Reading a nanobody interface through side-chain swaps

The target is a zinc finger CHC2-type domain-containing protein from the Chryseobacterium group, possibly a single domain of it: MNCIQFNSISLEEVLLSLGHLPTKQNEKEAWYLNPFANESQASFKINKSLNKWYLFSEGIGGNNTDFMKKYLNASVNEVLFWAEDQNFSSFQNQKFSNNKLENLSKTMRSLK

The starting binder is a nanobody (VHH) of 121 residues: QVQLQESGGGLVQPGGSLRLSCAASGRTISDSIVSWFRQAPGKEREFVAVADGVSGYLFYADSVQGRFTVSRDDAKNTVYLQMNSLKPEDTAVYYCAIATWEDASPFYKYWGQGTQVTVSA

Backbone model:
């Protein structure tokens, strides 16, 4: 998987794979609690058609690769390796992987 | 070209009020995310408030919640920051910035030059 392919995956699906659900949404946008920290405010928003995010509390945003780099505190190659182990419906991938839960757990503990 | 011009800064006593304006040209704010940031001497730039023109979403930093109000006048293509109950800690240069979704560039692509707010003890 490359960055173009990963950035084409619905960011909602990426967030769901990490256990994040929107607090509010409509056809165009979805709001989330900050996925990078345990905050009680919905300071994170995605634009569904552009498939991009922004975090109001820090004034940053980007694509799926940018999100996962920050989320995992990882390089582009590490992000793409992680993404390849996922079963995103956008790729119609039929593989099942027990290792993604273990890797996610380890990586989540490294987030600030 | 997109340009932002802040105005309304000045010297004010603690407990006073100021209203900052951010006039935009070259782009409508009704489809943009417009944010206020501030930077005190020797400190990092810090987020203050945001107005999302599409959703109407408003969000404030904890340090200003309940004291500052962001608002928008789409007809004038201008965003306002009403600052009440000002404290010496609010002393900074205040910037407005516009985020766009039109390309993969940095999130806040366009910035104003800033307006100085000084709250004298």

The site lies mostly on the target's strands and loops. It includes aromatic Trp31, Tyr54 and Phe56, basic Lys45 and Lys52, acidic Glu29 and Asp66, and the stretch Gly59, Ile60, Gly61, Gly62. Numbering is sequential along each chain, with no antibody scheme, and every swap is in the binder. All structures here, and all gains, losses and ties, are estimated by computation rather than measured.

1. Q: What does p.Asp52Asn in CDR2 do to the starting design? A: Predicted binding is weaker, and the starting design stays. Asp52 forms a salt bridge with target Lys45, though it also lies near the like charge of target Glu29. The variant has no reliable pose. Since Asn keeps the shape but drops the charge, the attraction probably outweighs the repulsion.

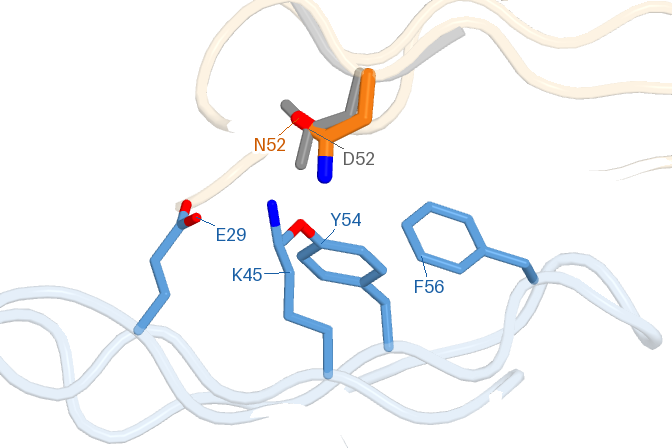
p.Asp52Asn, laid onto the earlier pose near target Glu29, Lys45, Tyr54 and Phe56, with the old side chain gray, the new one orange and target residues blue. Here and below, any dashes link polar atoms that lie close in one sampled model; only those that persist from model to model count as bonds in the text.

2. Q: How does p.Val54Ile, also in CDR2, compare? A: Predicted binding is about the same, so the swap is not kept. Neither side chain touches the target consistently, and the extra carbon apparently finds nothing to do.

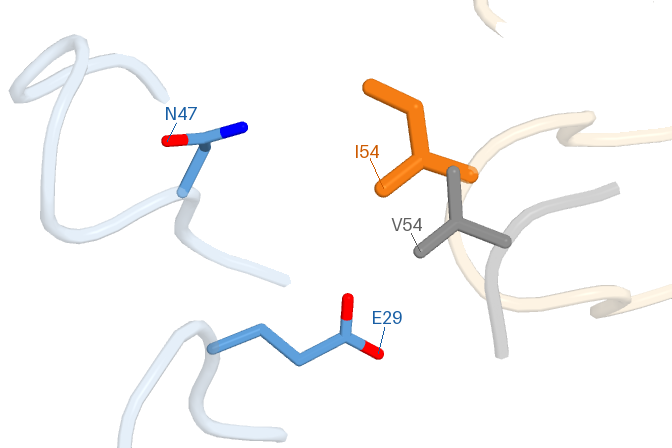
p.Val54Ile with target Glu29 and Asn47.

3. Q: What about p.Ile33Leu in CDR1 with p.Tyr57Asp in CDR2? A: The pair makes predicted binding stronger and becomes the best design so far. Leu33 rests against target Tyr54 and Phe56, as Ile did. Tyr57 lay against target Trp31 and Phe56; Asp57 keeps Trp31 and adds a salt bridge to Lys45, despite the nearby Glu29. That bridge is a plausible reason, but the swaps are not tested separately here.

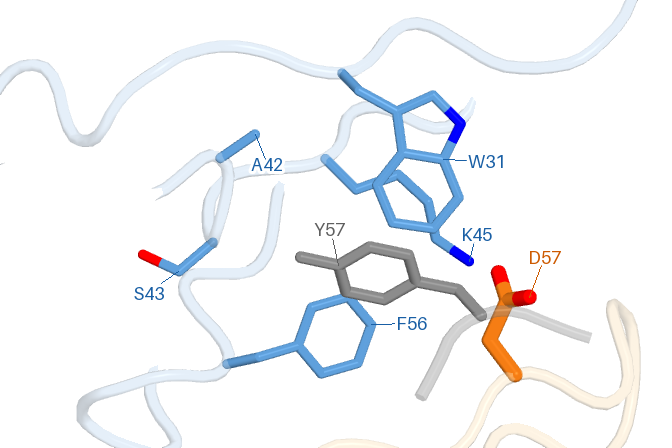
p.Tyr57Asp with target Trp31, Ser43, Lys45 and Phe56.

4. Q: What follows from p.Ser55Asp in CDR2 plus p.Ala104Pro and p.Lys109Tyr in CDR3? A: Predicted binding is much stronger, and all three carry forward. At position 55, a hydrogen bond to target Lys45 becomes a salt bridge, again near Glu29. Ala104 only grazed target Lys52, whereas Pro104 packs against Lys52, Gly61 and Gly62 and makes a backbone-to-backbone hydrogen bond with Gly61. Lys109 had no lasting contact, but Tyr109 hydrogen bonds to the backbone of target Gly59.

Elsewhere, binder Phe47 gains target Glu58 and Gly59, while binder Phe107 leaves target Tyr54. Proline may steady the loop against the exposed glycine backbone, although no single swap can take the credit.

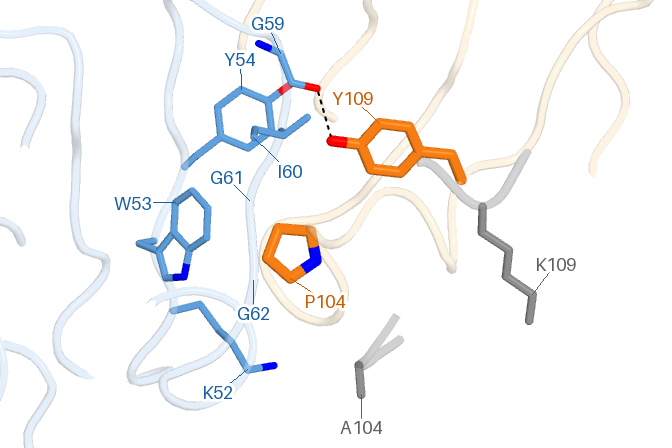
p.Ala104Pro and p.Lys109Tyr with target Lys52, Tyr54 and Gly59 to Gly62, the old binder laid onto the new pose.

5. Q: How does p.Leu33Ala fare against the best design so far? A: It leaves predicted binding much weaker and is dropped. Leu reaches target Tyr54 and Phe56, but Ala reaches only Phe56. The pose shifts, and binder framework residues Phe37 and Phe47 lose target Gly59. Leucine's bulk seems to help seat the binder on the aromatic pair.

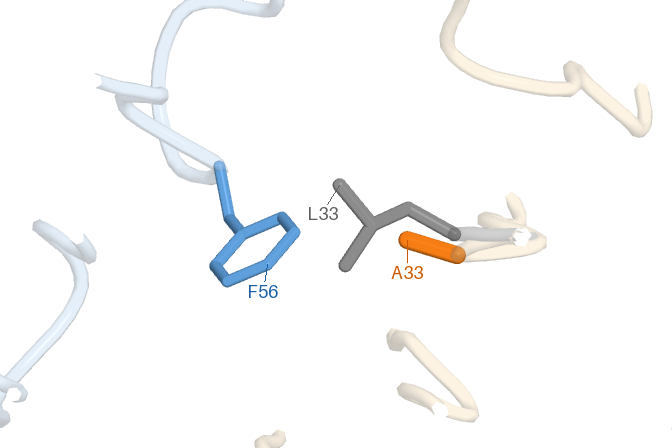
p.Leu33Ala with target Phe56, the old binder laid onto the new pose.

6. Q: Suppose p.Asp52Tyr joins the CDR3 swaps p.Glu102Pro and p.Ser105Asp? A: Much weaker binding is predicted, and none is kept. Beforehand, Asp52 pairs with target Lys45 and touches Phe56, Glu102 touches target Leu50 and makes a backbone hydrogen bond to Lys52, and Ser105 skims target Gly61, Gly62 and Asp66. No trustworthy pose emerges afterward. Tyr removes a charge, Pro constrains the backbone and Asp brings acid toward acid, so any could contribute.

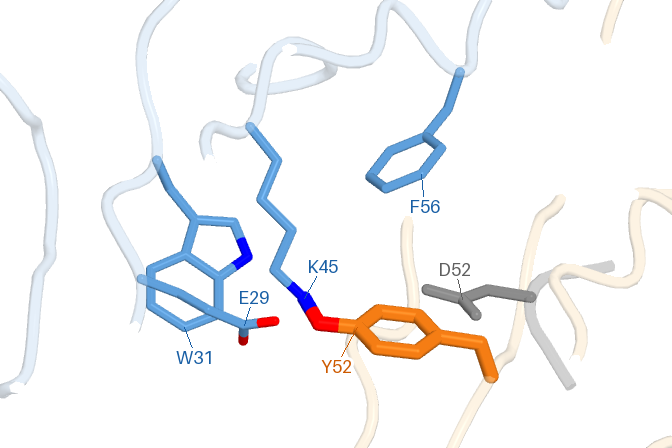
p.Asp52Tyr with target Glu29, Trp31, Lys45 and Phe56.

7. Q: What comes of p.Leu33Gln with p.Asp55Trp? A: Predicted binding is far weaker, and both are discarded. The model cannot place this variant with confidence. Gln puts a polar amide where Leu met target Tyr54 and Phe56, and Trp cannot reproduce the salt bridge to target Lys45. Either change might be responsible.

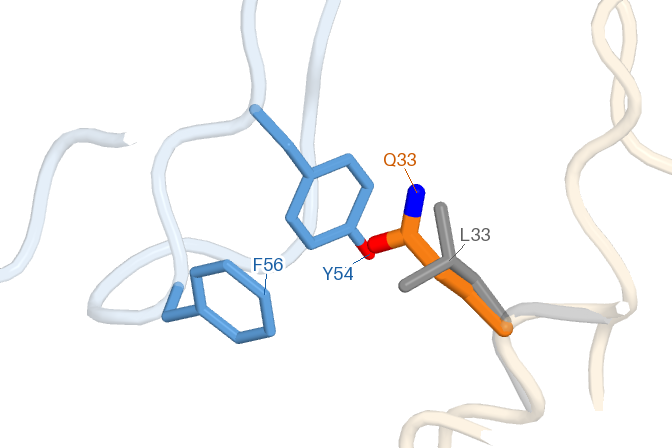
p.Leu33Gln laid onto the earlier pose, with target Tyr54 and Phe56.

8. Q: And p.Val50Ala in CDR2 with p.Asp103Tyr and p.Tyr109His in CDR3? A: Together they make predicted binding much weaker, so the best design so far stands. Val50 packed against target Tyr54 and Phe56, Asp103 brushed target Lys52, and Tyr109 bonded to the Gly59 backbone. Shortening positions 50 and 109 could loosen those contacts, but without a dependable pose or separate tests, the cause stays open.

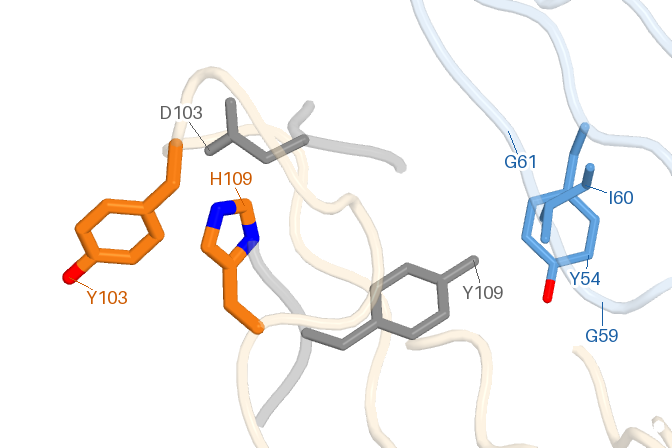
p.Tyr109His and p.Asp103Tyr laid onto the earlier pose, with target Tyr54 and Gly59 to Gly61.

9. Q: What happens with p.Leu33Ile and p.Tyr109Trp? A: Predicted binding comes out weaker, and neither stays. Ile33 holds target Tyr54 but loses Phe56, which binder Trp101 also loses. Trp109 trades the hydrogen bond to target Gly59 for packing on Tyr54, Gly59 and Ile60. The new packing apparently fails to repay these losses.

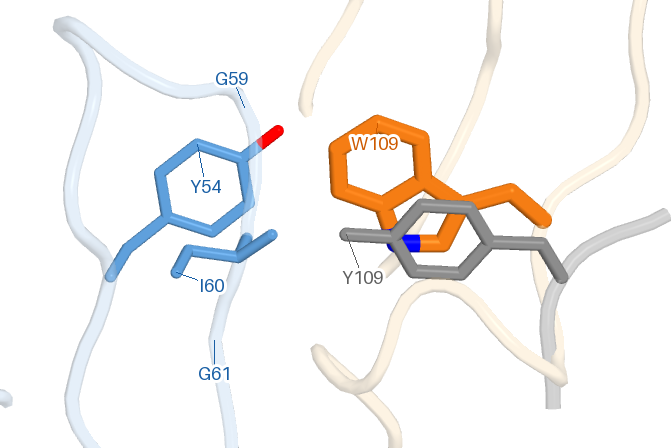
p.Tyr109Trp with target Tyr54, Gly59, Ile60 and Gly61.

10. Q: How do p.Leu33Phe, p.Asp57Ser and p.Ser105Arg act together? A: The prediction is weaker binding, and the variant is set aside. Phe33 still meets target Tyr54 and Phe56. Ser57 gives up the Lys45 salt bridge and only grazes target Lys24 and Trp31, while Arg105 loses serine's light contacts. The pose also moves, taking binder Phe47 off target Glu58 and Gly59. The missing bridge and the larger ring are both suspects.

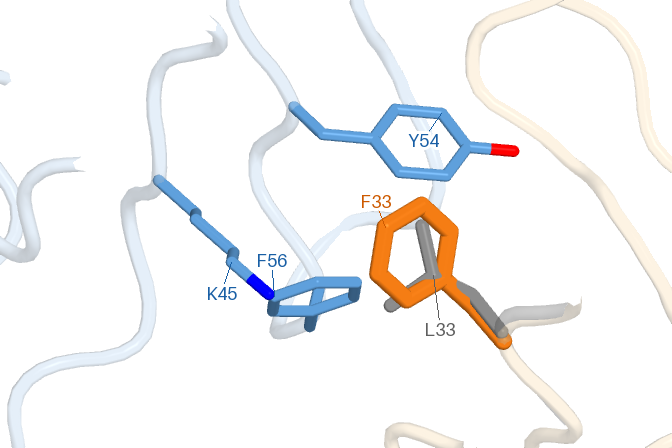
p.Leu33Phe with target Lys45, Tyr54 and Phe56, the old binder laid onto the new pose.

11. Q: What does p.Ser105Asp do alone? A: Predicted binding is much weaker, so Ser stays. Ser105 lightly touches target Gly61, Gly62 and Asp66, whereas Asp makes no stable contact. Repulsion from Asp66 or a disturbed loop is possible, but such faint contacts do not explain so large a loss.

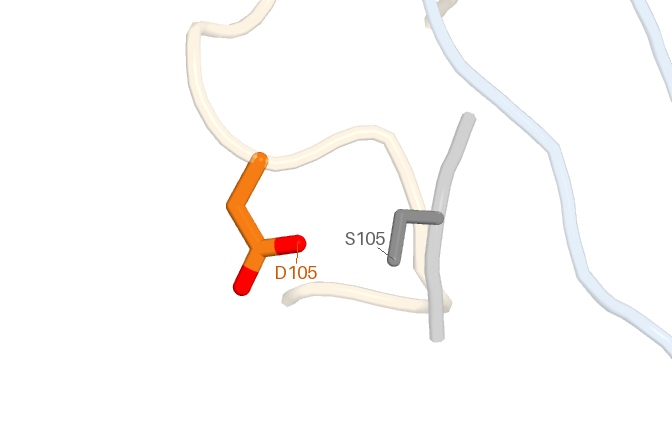
p.Ser105Asp, the old binder laid onto the new pose, with no target residue close enough to draw.

12. Q: What is the effect of p.Trp101Met in CDR3? A: Far weaker binding is predicted, and Trp is retained. Trp101 lies against target Lys45, Asn47, Lys52, Trp53, Tyr54 and Phe56, while the Met variant has no convincing pose. Met is hydrophobic too, which suggests that this surface needs the breadth and rigidity of the indole ring.

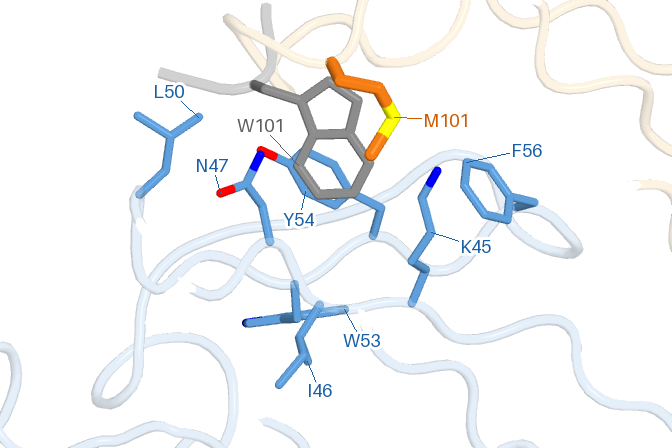
p.Trp101Met with target Lys45, Asn47, Trp53, Tyr54 and Phe56.

13. Q: Where does p.Phe107Glu in CDR3 leave things? A: Predicted binding is stronger, making this the best design so far. Phe107 touched the target in the starting design, but in this comparison neither Phe nor Glu does so consistently. Contacts therefore offer no explanation; replacing an idle hydrophobic ring with a polar group may suit the loop.

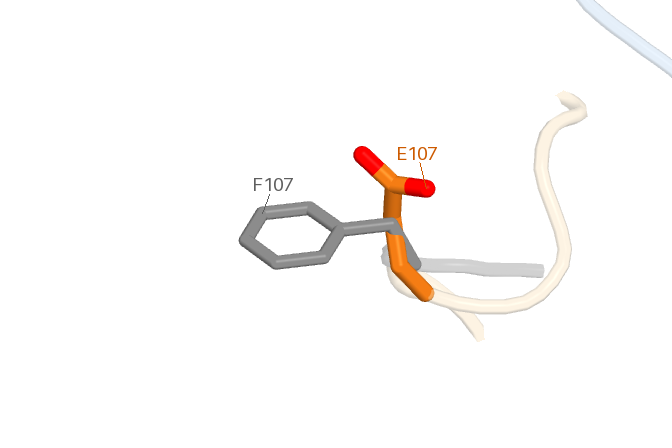
p.Phe107Glu, with no target residue near enough to draw.

14. Q: What about p.Ser105Tyr? A: This swap makes predicted binding much weaker and is not adopted. Serine's light touch on target Gly61, Gly62 and Asp66 gives way to an uncertain pose. Since both Asp and Tyr lose here on their own, the loop may need a small, neutral residue.

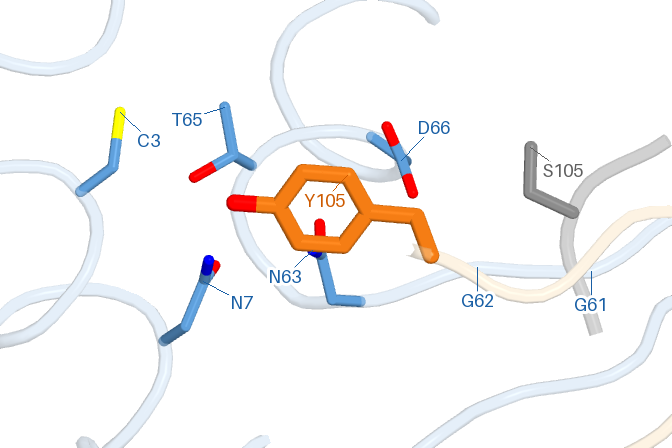
p.Ser105Tyr laid onto the earlier pose, with target Gly61, Gly62, Asn63 and Asp66.

15. Q: How does p.Tyr109Arg perform? A: Predicted binding is weaker, and Tyr remains. Arg also hydrogen bonds to the backbone of target Gly59, and binder Ser105 even gains a hydrogen bond to target Asp66. The contacts do not account for the loss, though a flexible, charged side chain may hold the position less well than Tyr.

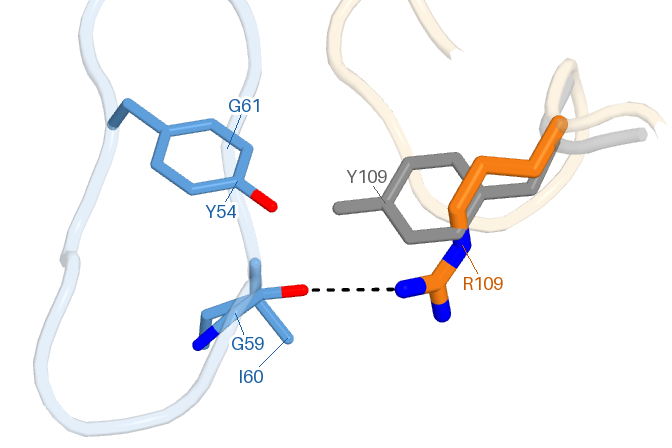
p.Tyr109Arg with target Tyr54, Gly59, Ile60 and Gly61.

16. Q: What results from p.Tyr108Asp in CDR3? A: Stronger binding is predicted, and the variant becomes the best design so far. Neither residue keeps a contact with the target. As at position 107, an acid replaces an unengaged aromatic, so the benefit may come indirectly, through loop shape or overall charge.

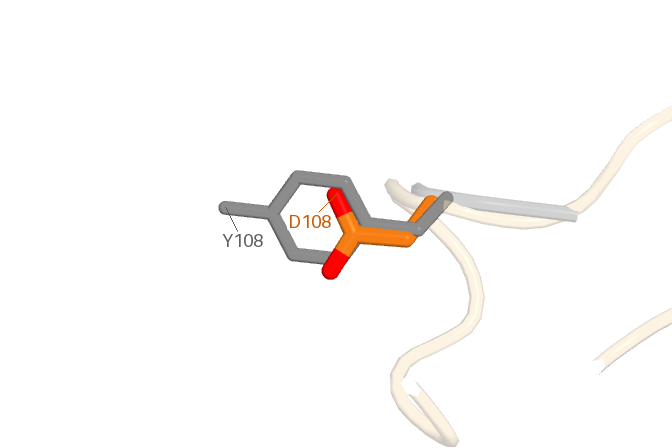
p.Tyr108Asp, with no target residue within drawing range.

17. Q: What do p.Leu33Phe, p.Pro104Val and p.Tyr109His do together? A: Predicted binding turns much weaker, and none carries forward. Phe33 keeps target Tyr54 and Phe56, and Val104 keeps proline's contacts while adding Tyr54. His109, however, loses the bond to target Gly59 and merely brushes it and Tyr54. Binder Asp57 also loses its Lys45 salt bridge. Although Trp101 gains contacts, they seem not to compensate, and the blame cannot be divided.

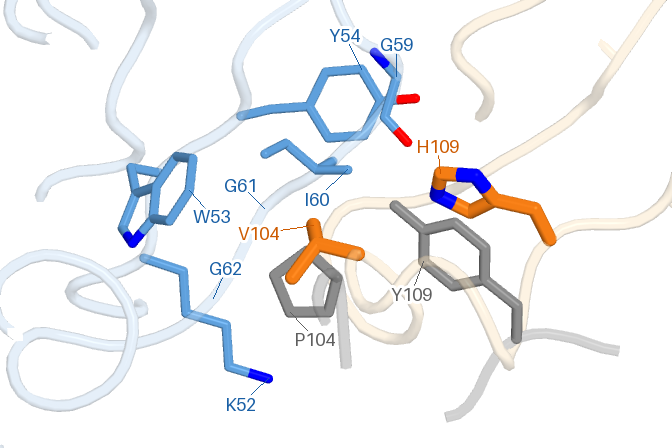
p.Pro104Val and p.Tyr109His with target Lys52, Tyr54 and Gly59 to Gly62.

18. Q: What about p.Leu33Ile with p.Ser105Tyr and p.Pro106Leu? A: Predicted binding is far weaker, so the best design so far is unchanged. Ile33 again misses target Phe56, and Leu106 loses proline's contact with target Ile60. Tyr105 hydrogen bonds to target Lys52 and packs on Gly62, Asn63 and Asp66, so it can be accommodated, perhaps at a cost to the loop's shape. More contacts at one position need not improve the whole design.

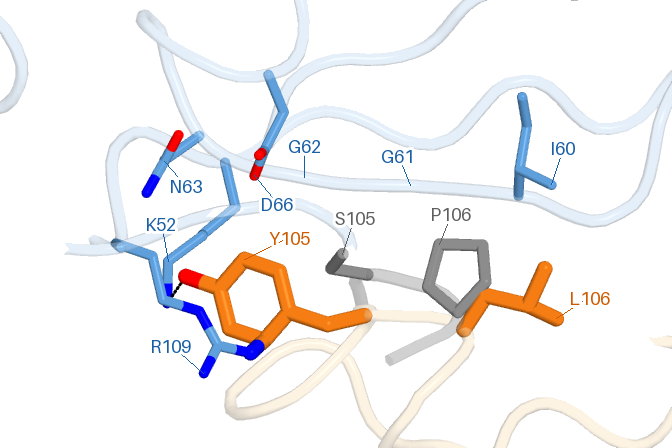
p.Ser105Tyr and p.Pro106Leu with target Lys52, Ile60, Gly62, Asn63 and Asp66.

The overall best is variant 16, carrying p.Ile33Leu, p.Ser55Asp, p.Tyr57Asp, p.Ala104Pro, p.Phe107Glu, p.Tyr108Asp and p.Lys109Tyr. Its interface is modelled confidently, and its predicted binding is much stronger than at the start.

Its sequence is: QVQLQESGGGLVQPGGSLRLSCAASGRTISDSLVSWFRQAPGKEREFVAVADGVDGDLFYADSVQGRFTVSRDDAKNTVYLQMNSLKPEDTAVYYCAIATWEDPSPEDYYWGQGTQVTVSA

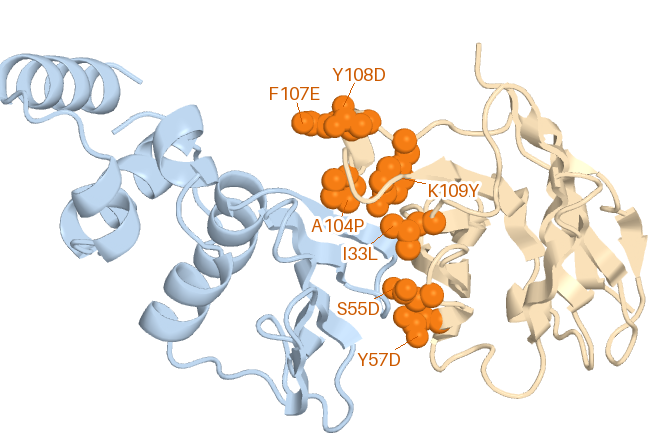
The whole final complex, with the target pale blue, the binder pale orange and side chains that differ from the start as orange spheres.

What does this target want? The predictions favor hydrophobic cover for its Tyr54 and Phe56, supplied by binder Leu33, Val50 and the broad ring of Trp101. They favor acids at binder positions 52, 55 and 57 around target Lys45, even with Glu29 nearby. Along target Gly59 to Gly62, the favored design uses framework Phe37 and Phe47, packing from Pro104 and Pro106, and hydrogen bonds to the backbone from Pro104 and Tyr109. Several of these preferences rest on combined swaps.

The predictions also favor small, neutral Ser at 105 and acids over aromatics at 107 and 108, for reasons the contacts leave unclear; Glu107 even ends up near target Asp66. They argue against shrinking Leu33, neutralizing Asp52, exchanging Trp101 for Met, placing Asp or Tyr at 105, and replacing Tyr109 with Arg.